# Substitutions in a minibinder against a leucine-rich repeat protein

The target is a leucine-rich repeat domain-containing protein from an unclassified gammaproteobacterium, and the sequence used may be a single domain of it. The site combines a helical patch, adjacent strands and nearby loops. All structures and changes in binding described here are computed, and none is confirmed by measurement.

Target sequence: MLENETLDADLQGCINLALRQQNLSNPSEITVLSCANSEIQTLDNIGLLPRLRFLDVSGNQITNITPLEALPELSGINLANNQIAEIGPLFNLPSLTSVLLEGNGAIPCTQLRLLQQKLEHTFSLPNRCSPQR

Starting 94-residue minibinder: GKSKEEIKKLLKEAFEEEAKALKEYAKKLGDEEYLKDNLKAQTDVYGSVLGYVEAGLLPVAKELLKEYEEAYKSPRMKFVLRLIEKQLKIVENA

Backbone model:
């Protein structure tokens, strides 16, 4: 076994830029990361950045957001324009106050309504979830 | 709404003006690596802040901006972040 904790290559590229621009030597120190429109397919091992408070991964090809559960301090995340169909992991994020999900057309409206109940003013239902009846 | 579209326009114009200035400065220095890294960083910051503005979440956009201000240490990025802050305040006060 050569490696078992690898990051998506395009995600690693964003991390490398953040380290240079924030003058950091260790990814575990990063609290804000933008990796929009970067062809990311997986968030596996994002928990290597345990201090992330804000993450932008909009405009990628992400389907599975379970890895976000390893981010105890995550406060805001932009997941817009991905291929997400299940958002259960968001309910397990103890610090989450805002999430952007527009452009993920397969998320069941029942899950989105539960998320709105939790987040209230920081989350709006997409048009496809209105009317409910 | 209306103020959301005004903020979006101001941020786009500020981004374009600063990108042009960065390109001219990097050209005078003859430093392509400086241009590449700083343009990408600037693009990322504007795009991330704009995402929350487009969602109608200006308070969250301002929280994100403060996080960037604490994280980015270079004088150029501090200038860019301060400019974004001024643009958000202009639209908020209109």
């Amino acid at each position: 076994m050569l490696e078992n904790e690898t990051l998506d290559a395009d995600l690693q590229g964003c991390i490398n830029l953040a380290l240079r621009q924030q003058n950091l030597s260790n990814p575990s120190e990063i609290t804000v990361l933008s990796c929009a429109n970067s062809e990311i397919q997986t968030l596996d091992n994002i928990g290597l950045l345990p201090r992330l408070r804000f993450l932008d991964v909009s405009g990628n090809q992400i389907t599975n957001i379970t890895p976000l559960e390893a981010l105890p301090e995550l406060s805001g995340i932009n997941l817009a324009n991905n291929q997400i169909a299940e958002i259960g992991p968001l309910f397990n994020l103890p610090s989450l106050t805002s999430v952007l999900l527009e452009g993920n057309g397969a998320i069941p409206c029942t899950q989105l309504r539960l998320l709105q109940q939790k987040l209230e003013h920081t989350f709006s239902l997409p048009n496809r979830c209105s009317p409910q009846r | 709404g209306k103020s959301k579209e005004e903020i979006k326009k101001l941020l786009k114009e500020a981004f374009e003006e600063e990108a042009k200035a960065l390109k001219e400065y990097a050209k005078k220095l003859g430093d392509e690596e400086y241009l590449k890294d700083n343009l990408k960083a600037q693009t990322d910051v504007y795009g991330s802040v704009l995402g929350y503005v487009e969602a109608g979440l200006l308070p969250v956009a301002k929280e994100l901006l403060k996080e960037y201000e604490e994280a980015y240490k270079s004088p150029r990025m501090k200038f860019v972040l301060r400019l974004i802050e001024k643009q958000l305040k202009i639209v908020e006060n209109a």

The binder meets the site mainly through its second and third helices. These face target Leu17 and Arg20 to Gln22 in the helical patch, and target Val32, Ser34, Phe54, Asp56, Ser98 and Leu100 on the strands. Every substitution is in the binder, and each mutant is built from and compared with the incumbent, the best design so far.

## Asp37 to Gly, Ala71 to Asp and Lys73 to Asp

Next to the starting design, the mutant with Gly37, Asp71 and Asp73 is predicted to bind far worse and is discarded. Gly37 gives up a salt bridge to target Arg20 and packing against Leu17. Asp71 keeps target Gln22, reaches Val32 and hydrogen-bonds to Thr31, while position 73 remains peripheral. Glycine may weaken the second helix, and a carboxylate beside a valine may be costly to bury, but these effects cannot be separated.

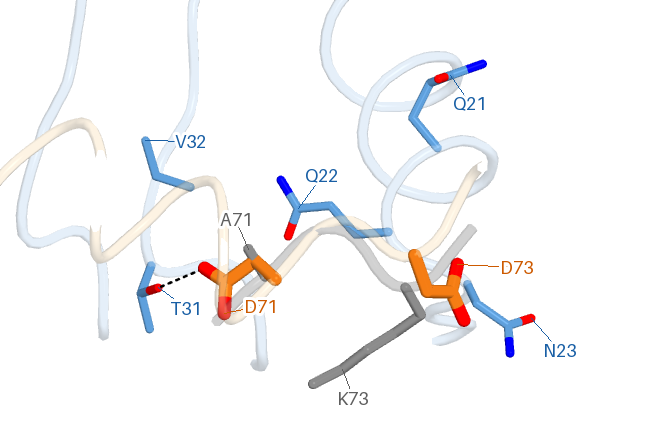
Ala71 to Asp and Lys73 to Asp near target Gln21, Gln22, Asn23, Thr31 and Val32, with old side chains gray, new ones orange and target residues blue. Only one of the repeated predictions is pictured each time, with dashes for its possible hydrogen bonds; the description keeps to bonds found in a majority of the models.

## Arg76 to Lys

Under Arg76 to Lys, predicted binding is better, and this mutant becomes the incumbent. Neither side chain holds a steady target contact from this loop. Elsewhere, target Gln21 loses binder Ala41 but gains packing from Met77 and a backbone hydrogen bond involving Asp37. The benefit may be indirect, since contacts at position 76 do not explain it.

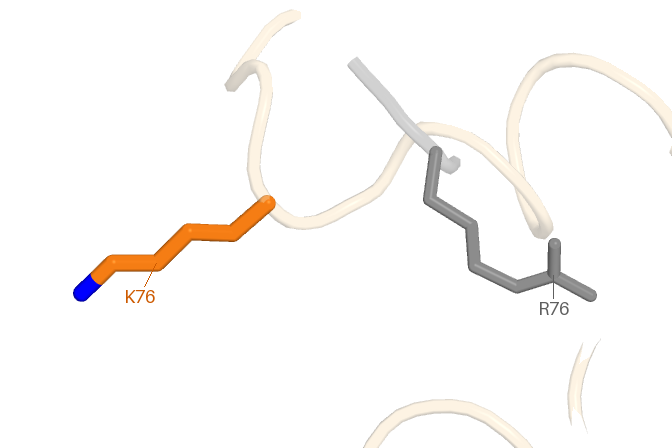
Arg76 to Lys, with the old binder overlaid on the new pose and no target residue near enough to draw.

## Leu64 to Ile

Scoring Leu64 to Ile suggests essentially unchanged binding, so Leu64 stays. Both isomers rest against target Phe54 from the third helix, and the ring apparently accepts either shape. A new salt bridge between binder Glu33 and target Arg20 brings no evident gain.

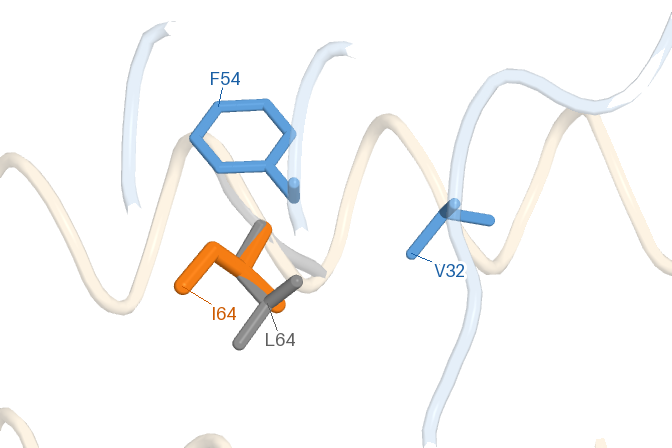
Leu64 to Ile beside target Val32 and Phe54.

## Leu57 to Ala

For Leu57 to Ala, little effect on affinity is expected, and the incumbent stands. Leu57, in a loop, lies against target Thr122, whereas alanine only grazes Ser98. This contact at the edge of the site seems dispensable.

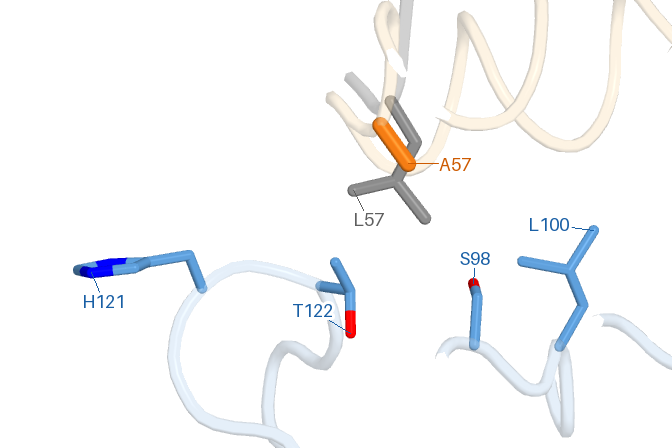
Leu57 to Ala near target Ser98, Leu100, His121 and Thr122.

## Ala41 to Thr, Leu57 to Lys and Leu64 to Trp

Calculations indicate that Thr41, Lys57 and Trp64 together are roughly neutral toward complex formation, and none is kept. Thr41 hydrogen-bonds to target Gln21, and Lys57 to the backbone of target His121. Trp64 spreads from target Phe54 onto Leu55, Asp56, Gly76 and Ile77. Binder Tyr52 and Tyr68 also gain hydrogen bonds, while Lys40 leaves target Leu17. A broader interface is not necessarily better, perhaps because burying polar groups costs as much as the new contacts return.

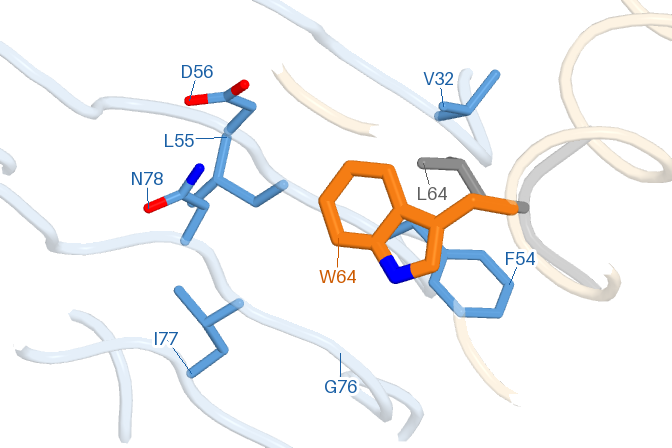
Leu64 to Trp with target Phe54, Leu55, Asp56, Gly76 and Ile77.

## Ser74 to Asp, Ile84 to Thr and Val91 to Ile

Next to the incumbent, the mutant with Asp74, Thr84 and Ile91 is predicted to bind about equally well and is not adopted. Asp74 reaches target Asn23, where serine made no lasting contact, but binder Tyr72 loses target Gln22. Positions 84 and 91, in the fourth helix, stay clear of the target.

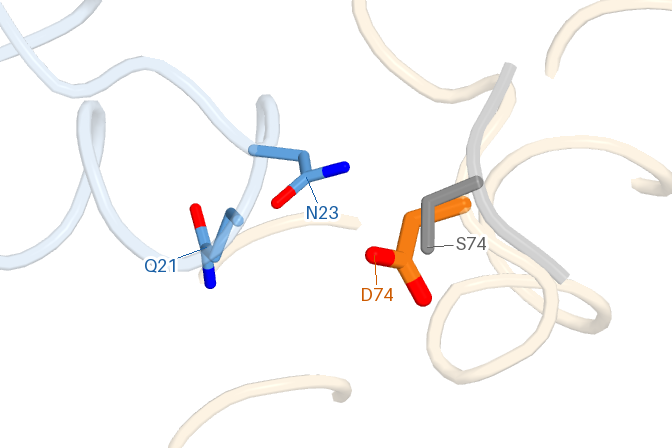
Ser74 to Asp near target Gln21 and Asn23.

## Leu57 to Ser, Tyr68 to Ile and Ala71 to His

With Ser57, Ile68 and His71, modelled binding is far worse, and the incumbent remains. Ser57 all but loses target Thr122, while Ile68 still meets target Val32. His71 keeps target Gln22 and, like Asp71 earlier, hydrogen-bonds to Thr31. Since alanine was tolerated at 57, suspicion falls on the lost ring at 68 or the larger polar residue at 71, although neither is isolated.

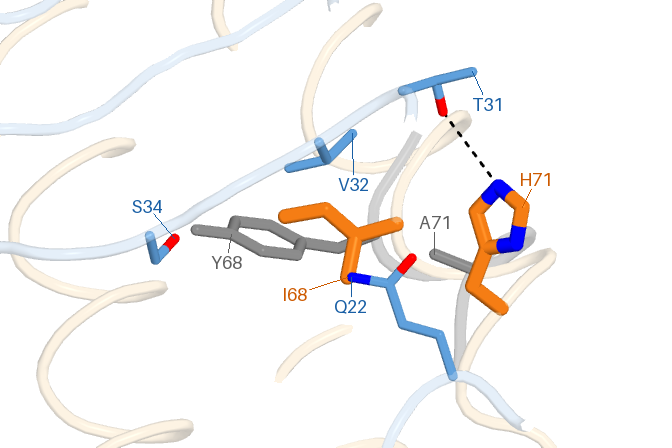
Ala71 to His and Tyr68 to Ile near target Gln22, Thr31, Val32 and Ser34.

## Tyr52 to Phe, Tyr68 to Phe and Ser74 to Asp

Scoring Phe52, Phe68 and Asp74 together suggests better binding, and all three join Lys76 in the new incumbent. Phe52 gives up tyrosine's hydrogen bond to the backbone of target Ile77, keeps Leu100 and adds Gly76. Phe68 still covers target Val32, and Asp74 again meets target Asn23. Rings without hydroxyls may suit these nonpolar contacts because they shed water more easily. Asp74 brought no gain with different partners, but credit here belongs to the combination.

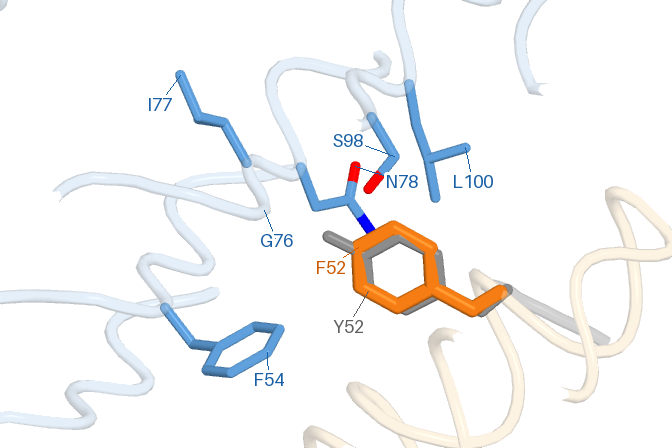
Tyr52 to Phe among target Phe54, Gly76, Ile77, Asn78, Ser98 and Leu100.

## Lys76 to Ile

The predicted effect of Lys76 to Ile on affinity is detrimental, so lysine stays. In the current incumbent, Lys76 hydrogen-bonds to the backbone of target Arg20, whereas isoleucine makes no steady contact. The hydrogen bonds from binder Asp37 to target Gln21 and from binder Glu67 to target Thr31 also disappear, as does Phe52's contact with target Gly76, despite new packing elsewhere. A branched hydrophobic residue may unsettle this loop and shift the pose.

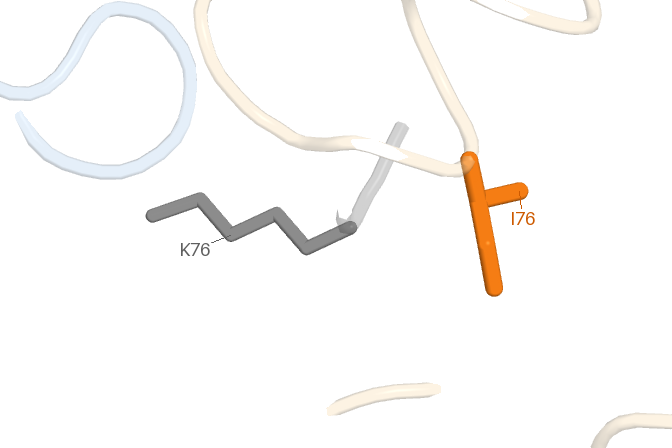
Lys76 to Ile, with the old binder overlaid on the new pose and no target residue within drawing range.

## Asp44 to Asn

Calculations indicate that Asp44 to Asn is about neutral toward complex formation, and it is not retained. Both residues lie against target Ser34 from the second helix, and asparagine adds a hydrogen bond to its backbone. Neither the charge nor the extra bond appears decisive.

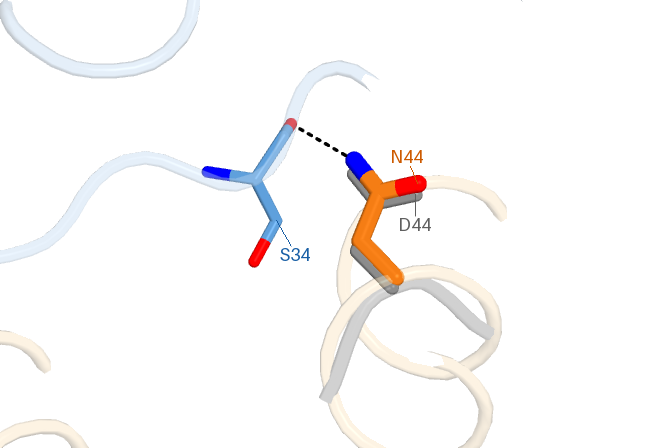
Asp44 to Asn beside target Ser34.

## Asp37 to Thr

Next to the incumbent, the Asp37 to Thr mutant is expected to bind about as well, and Asp37 stays. Threonine loses the salt bridge to target Arg20 but preserves the backbone hydrogen bond to Gln21 and rests against that residue. The salt bridge thus seems replaceable, and its loss alone is unlikely to explain the Gly37 mutant.

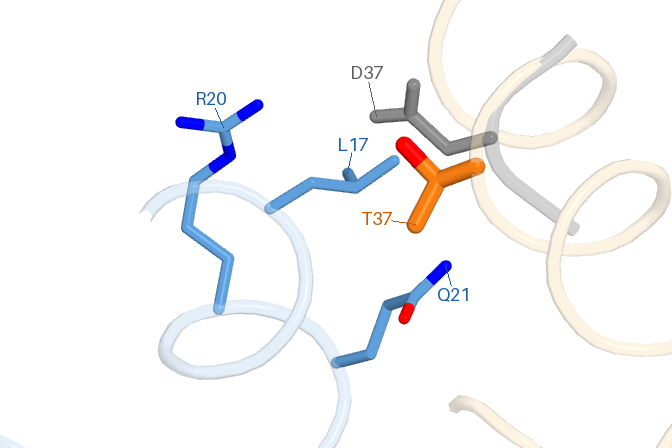
Asp37 to Thr near target Leu17, Arg20 and Gln21.

## Phe52 to Leu, Phe68 to Tyr and Ala71 to Val

With Leu52, Tyr68 and Val71, predicted binding is worse, and the mutant is dropped. Leu52 keeps target Leu100 but no longer reaches Gly76. Tyr68 and Val71 retain target Val32 and Gln22, respectively. Binder Ser48 loses its hydrogen bond to target Ser34 and its packing on Asp56, and Glu67 loosens from target Thr31. The helices may sit less snugly on the strands, though no single substitution can be blamed.

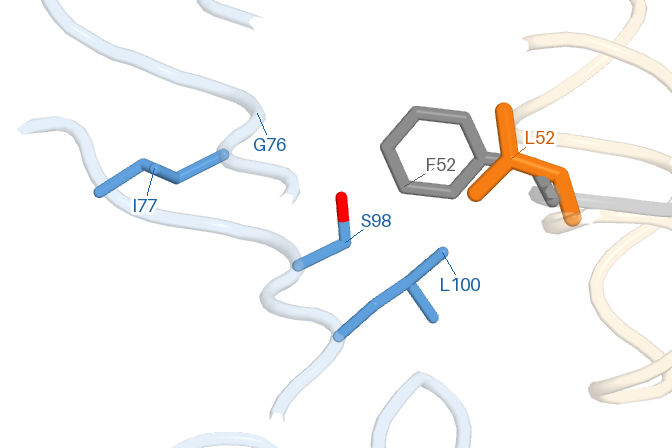
Phe52 to Leu near target Gly76, Ile77, Ser98 and Leu100.

## Asp44 to Thr, Ser48 to Pro and Phe68 to Tyr

Scoring Thr44, Pro48 and Tyr68 together suggests poorer binding, and the incumbent stands. Thr44 and Tyr68 keep their partners, but Pro48 cannot form serine's hydrogen bonds to target Ser34 and Asp56. Binder Phe52 slips from target Gly76, and Glu67 packs less against target Thr31 and Val32. Proline within a helix is a plausible cause, although the restored hydroxyl at 68 is shared with the preceding mutant.

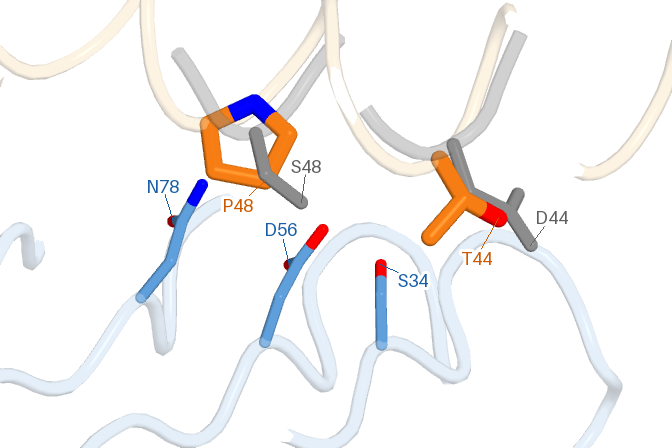
Ser48 to Pro and Asp44 to Thr near target Ser34, Asp56 and Asn78.

## Val60 to Ile

For Val60 to Ile, no appreciable effect on affinity is expected, and valine stays. Both side chains touch target Ser98 from the third helix, and the extra carbon finds no new partner.

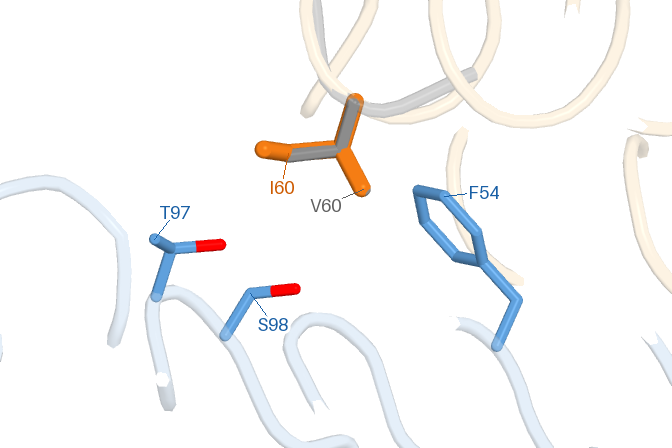
Val60 to Ile near target Phe54, Thr97 and Ser98.

## Lys76 to Ala

Calculations indicate that Lys76 to Ala is roughly neutral toward complex formation, so lysine remains. Alanine, like isoleucine, loses the hydrogen bond to the backbone of target Arg20. That bond therefore seems dispensable, and the isoleucine penalty more likely reflects its shape or hydrophobic bulk.

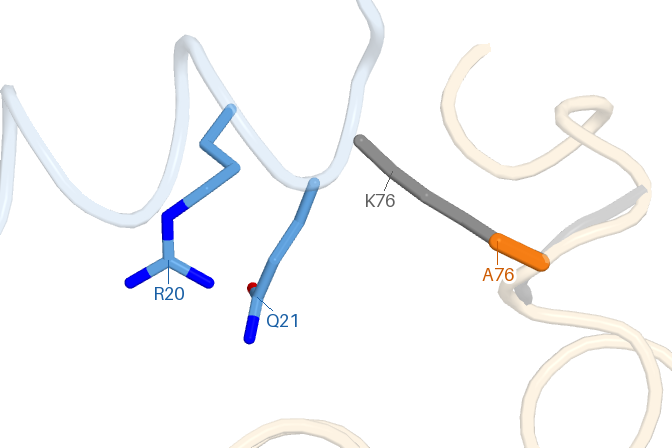
Lys76 to Ala near target Arg20 and Gln21.

## Lys40 to Gln

Next to the incumbent, the Lys40 to Gln mutant is predicted to bind similarly and is not kept. Lysine lies along target Leu17 from the second helix, whereas the shorter glutamine only brushes it. This contact appears to contribute little.

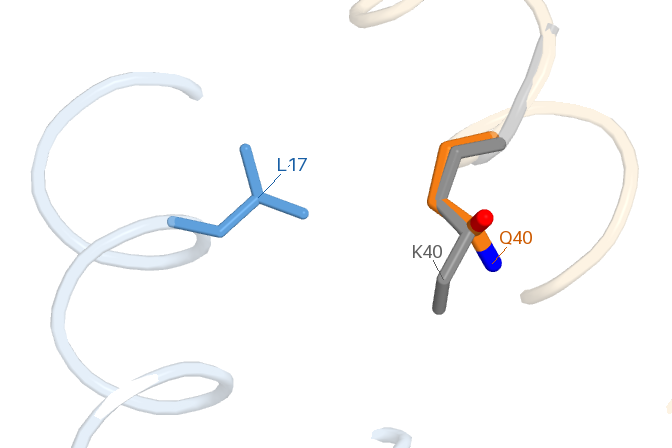
Lys40 to Gln beside target Leu17.

## Met77 to Tyr

Under Met77 to Tyr, modelled binding is essentially unaffected, and methionine stays. Tyrosine maintains the loop's packing on target Gln21 and adds a hydrogen bond to Arg20. However, binder Asp74 loses target Asn23 and Lys76 loses the target Arg20 backbone, so the changes may cancel.

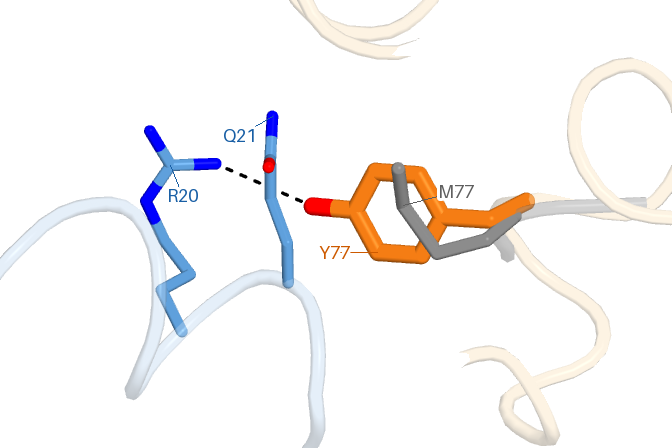
Met77 to Tyr beside target Arg20 and Gln21.

## Asp44 to Tyr, Phe52 to Trp and Val60 to Tyr

Scoring Tyr44, Trp52 and Tyr60 together suggests poorer binding, and none is adopted. Tyr44 extends to target Cys35 and Ala36 and hydrogen-bonds to Ser38. Trp52 adds target Ile77, Asn78 and a hydrogen bond to Ser98, while Tyr60 adds target Thr97 and Thr122. Meanwhile, binder Glu67 loses packing on target Thr31, and Tyr72 its hydrogen bond to target Gln21. The combined bulk may lift the binder from these partners.

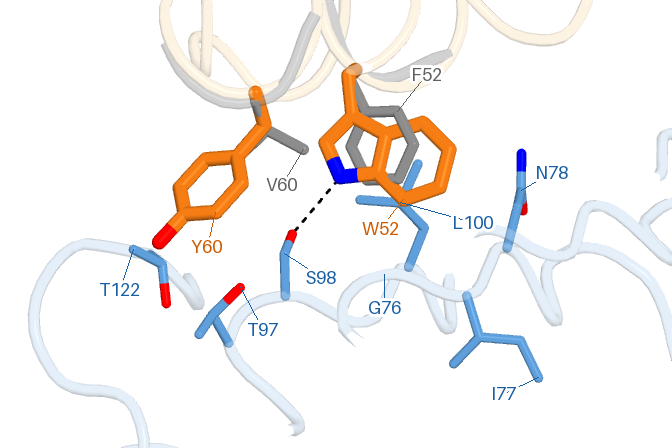
Phe52 to Trp and Val60 to Tyr near target Gly76, Ile77, Asn78, Thr97, Ser98, Leu100 and Thr122.

## The resulting design

The best design carries Tyr52 to Phe, Tyr68 to Phe, Ser74 to Asp and Arg76 to Lys. It is predicted to bind far better than the starting design, with a confidently modelled interface.

Final sequence: GKSKEEIKKLLKEAFEEEAKALKEYAKKLGDEEYLKDNLKAQTDVYGSVLGFVEAGLLPVAKELLKEFEEAYKDPKMKFVLRLIEKQLKIVENA

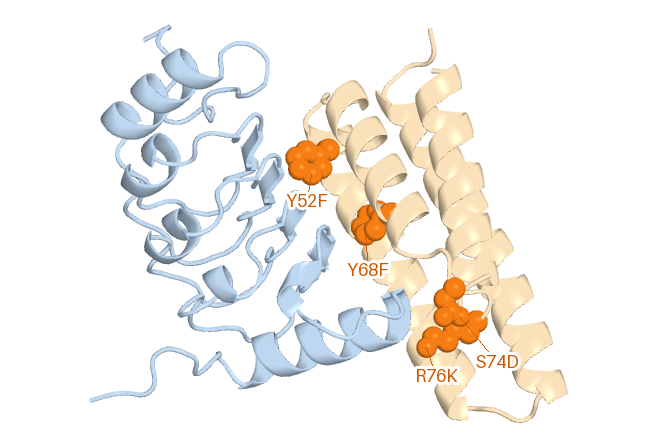
The final complex, with the target pale blue, the binder pale orange and side chains that differ from the start as orange spheres.

## What the predictions favor against this target

The predictions favor nonpolar side chains over the strands: phenylalanine at binder position 52 against target Gly76 and Leu100, phenylalanine at 68 against target Val32, and leucine or isoleucine at 64 against target Phe54. The two phenylalanines are supported only jointly, alongside Asp74.

Polar contacts complete the interface. Binder Ser48 hydrogen-bonds to target Ser34 and Asp56. Binder Glu67, never substituted, pairs with target Arg53 and Thr31, and its hold on Thr31 weakens in several poorer mutants. Binder Asp37, Tyr72 and Met77 surround target Gln21. Alanine is the safest choice at 71, since every larger residue tried there occurs in a poorer mutant, though never alone. Lysine is favored over arginine at 76, and alanine is tolerated. Positions 37, 40, 44, 57, 60 and 77 each accept at least one alternative.

The predictions argue against isoleucine at 76 and, less directly, against glycine or proline in the second helix and several large aromatics introduced together. Added contacts alone do not reliably improve predicted binding.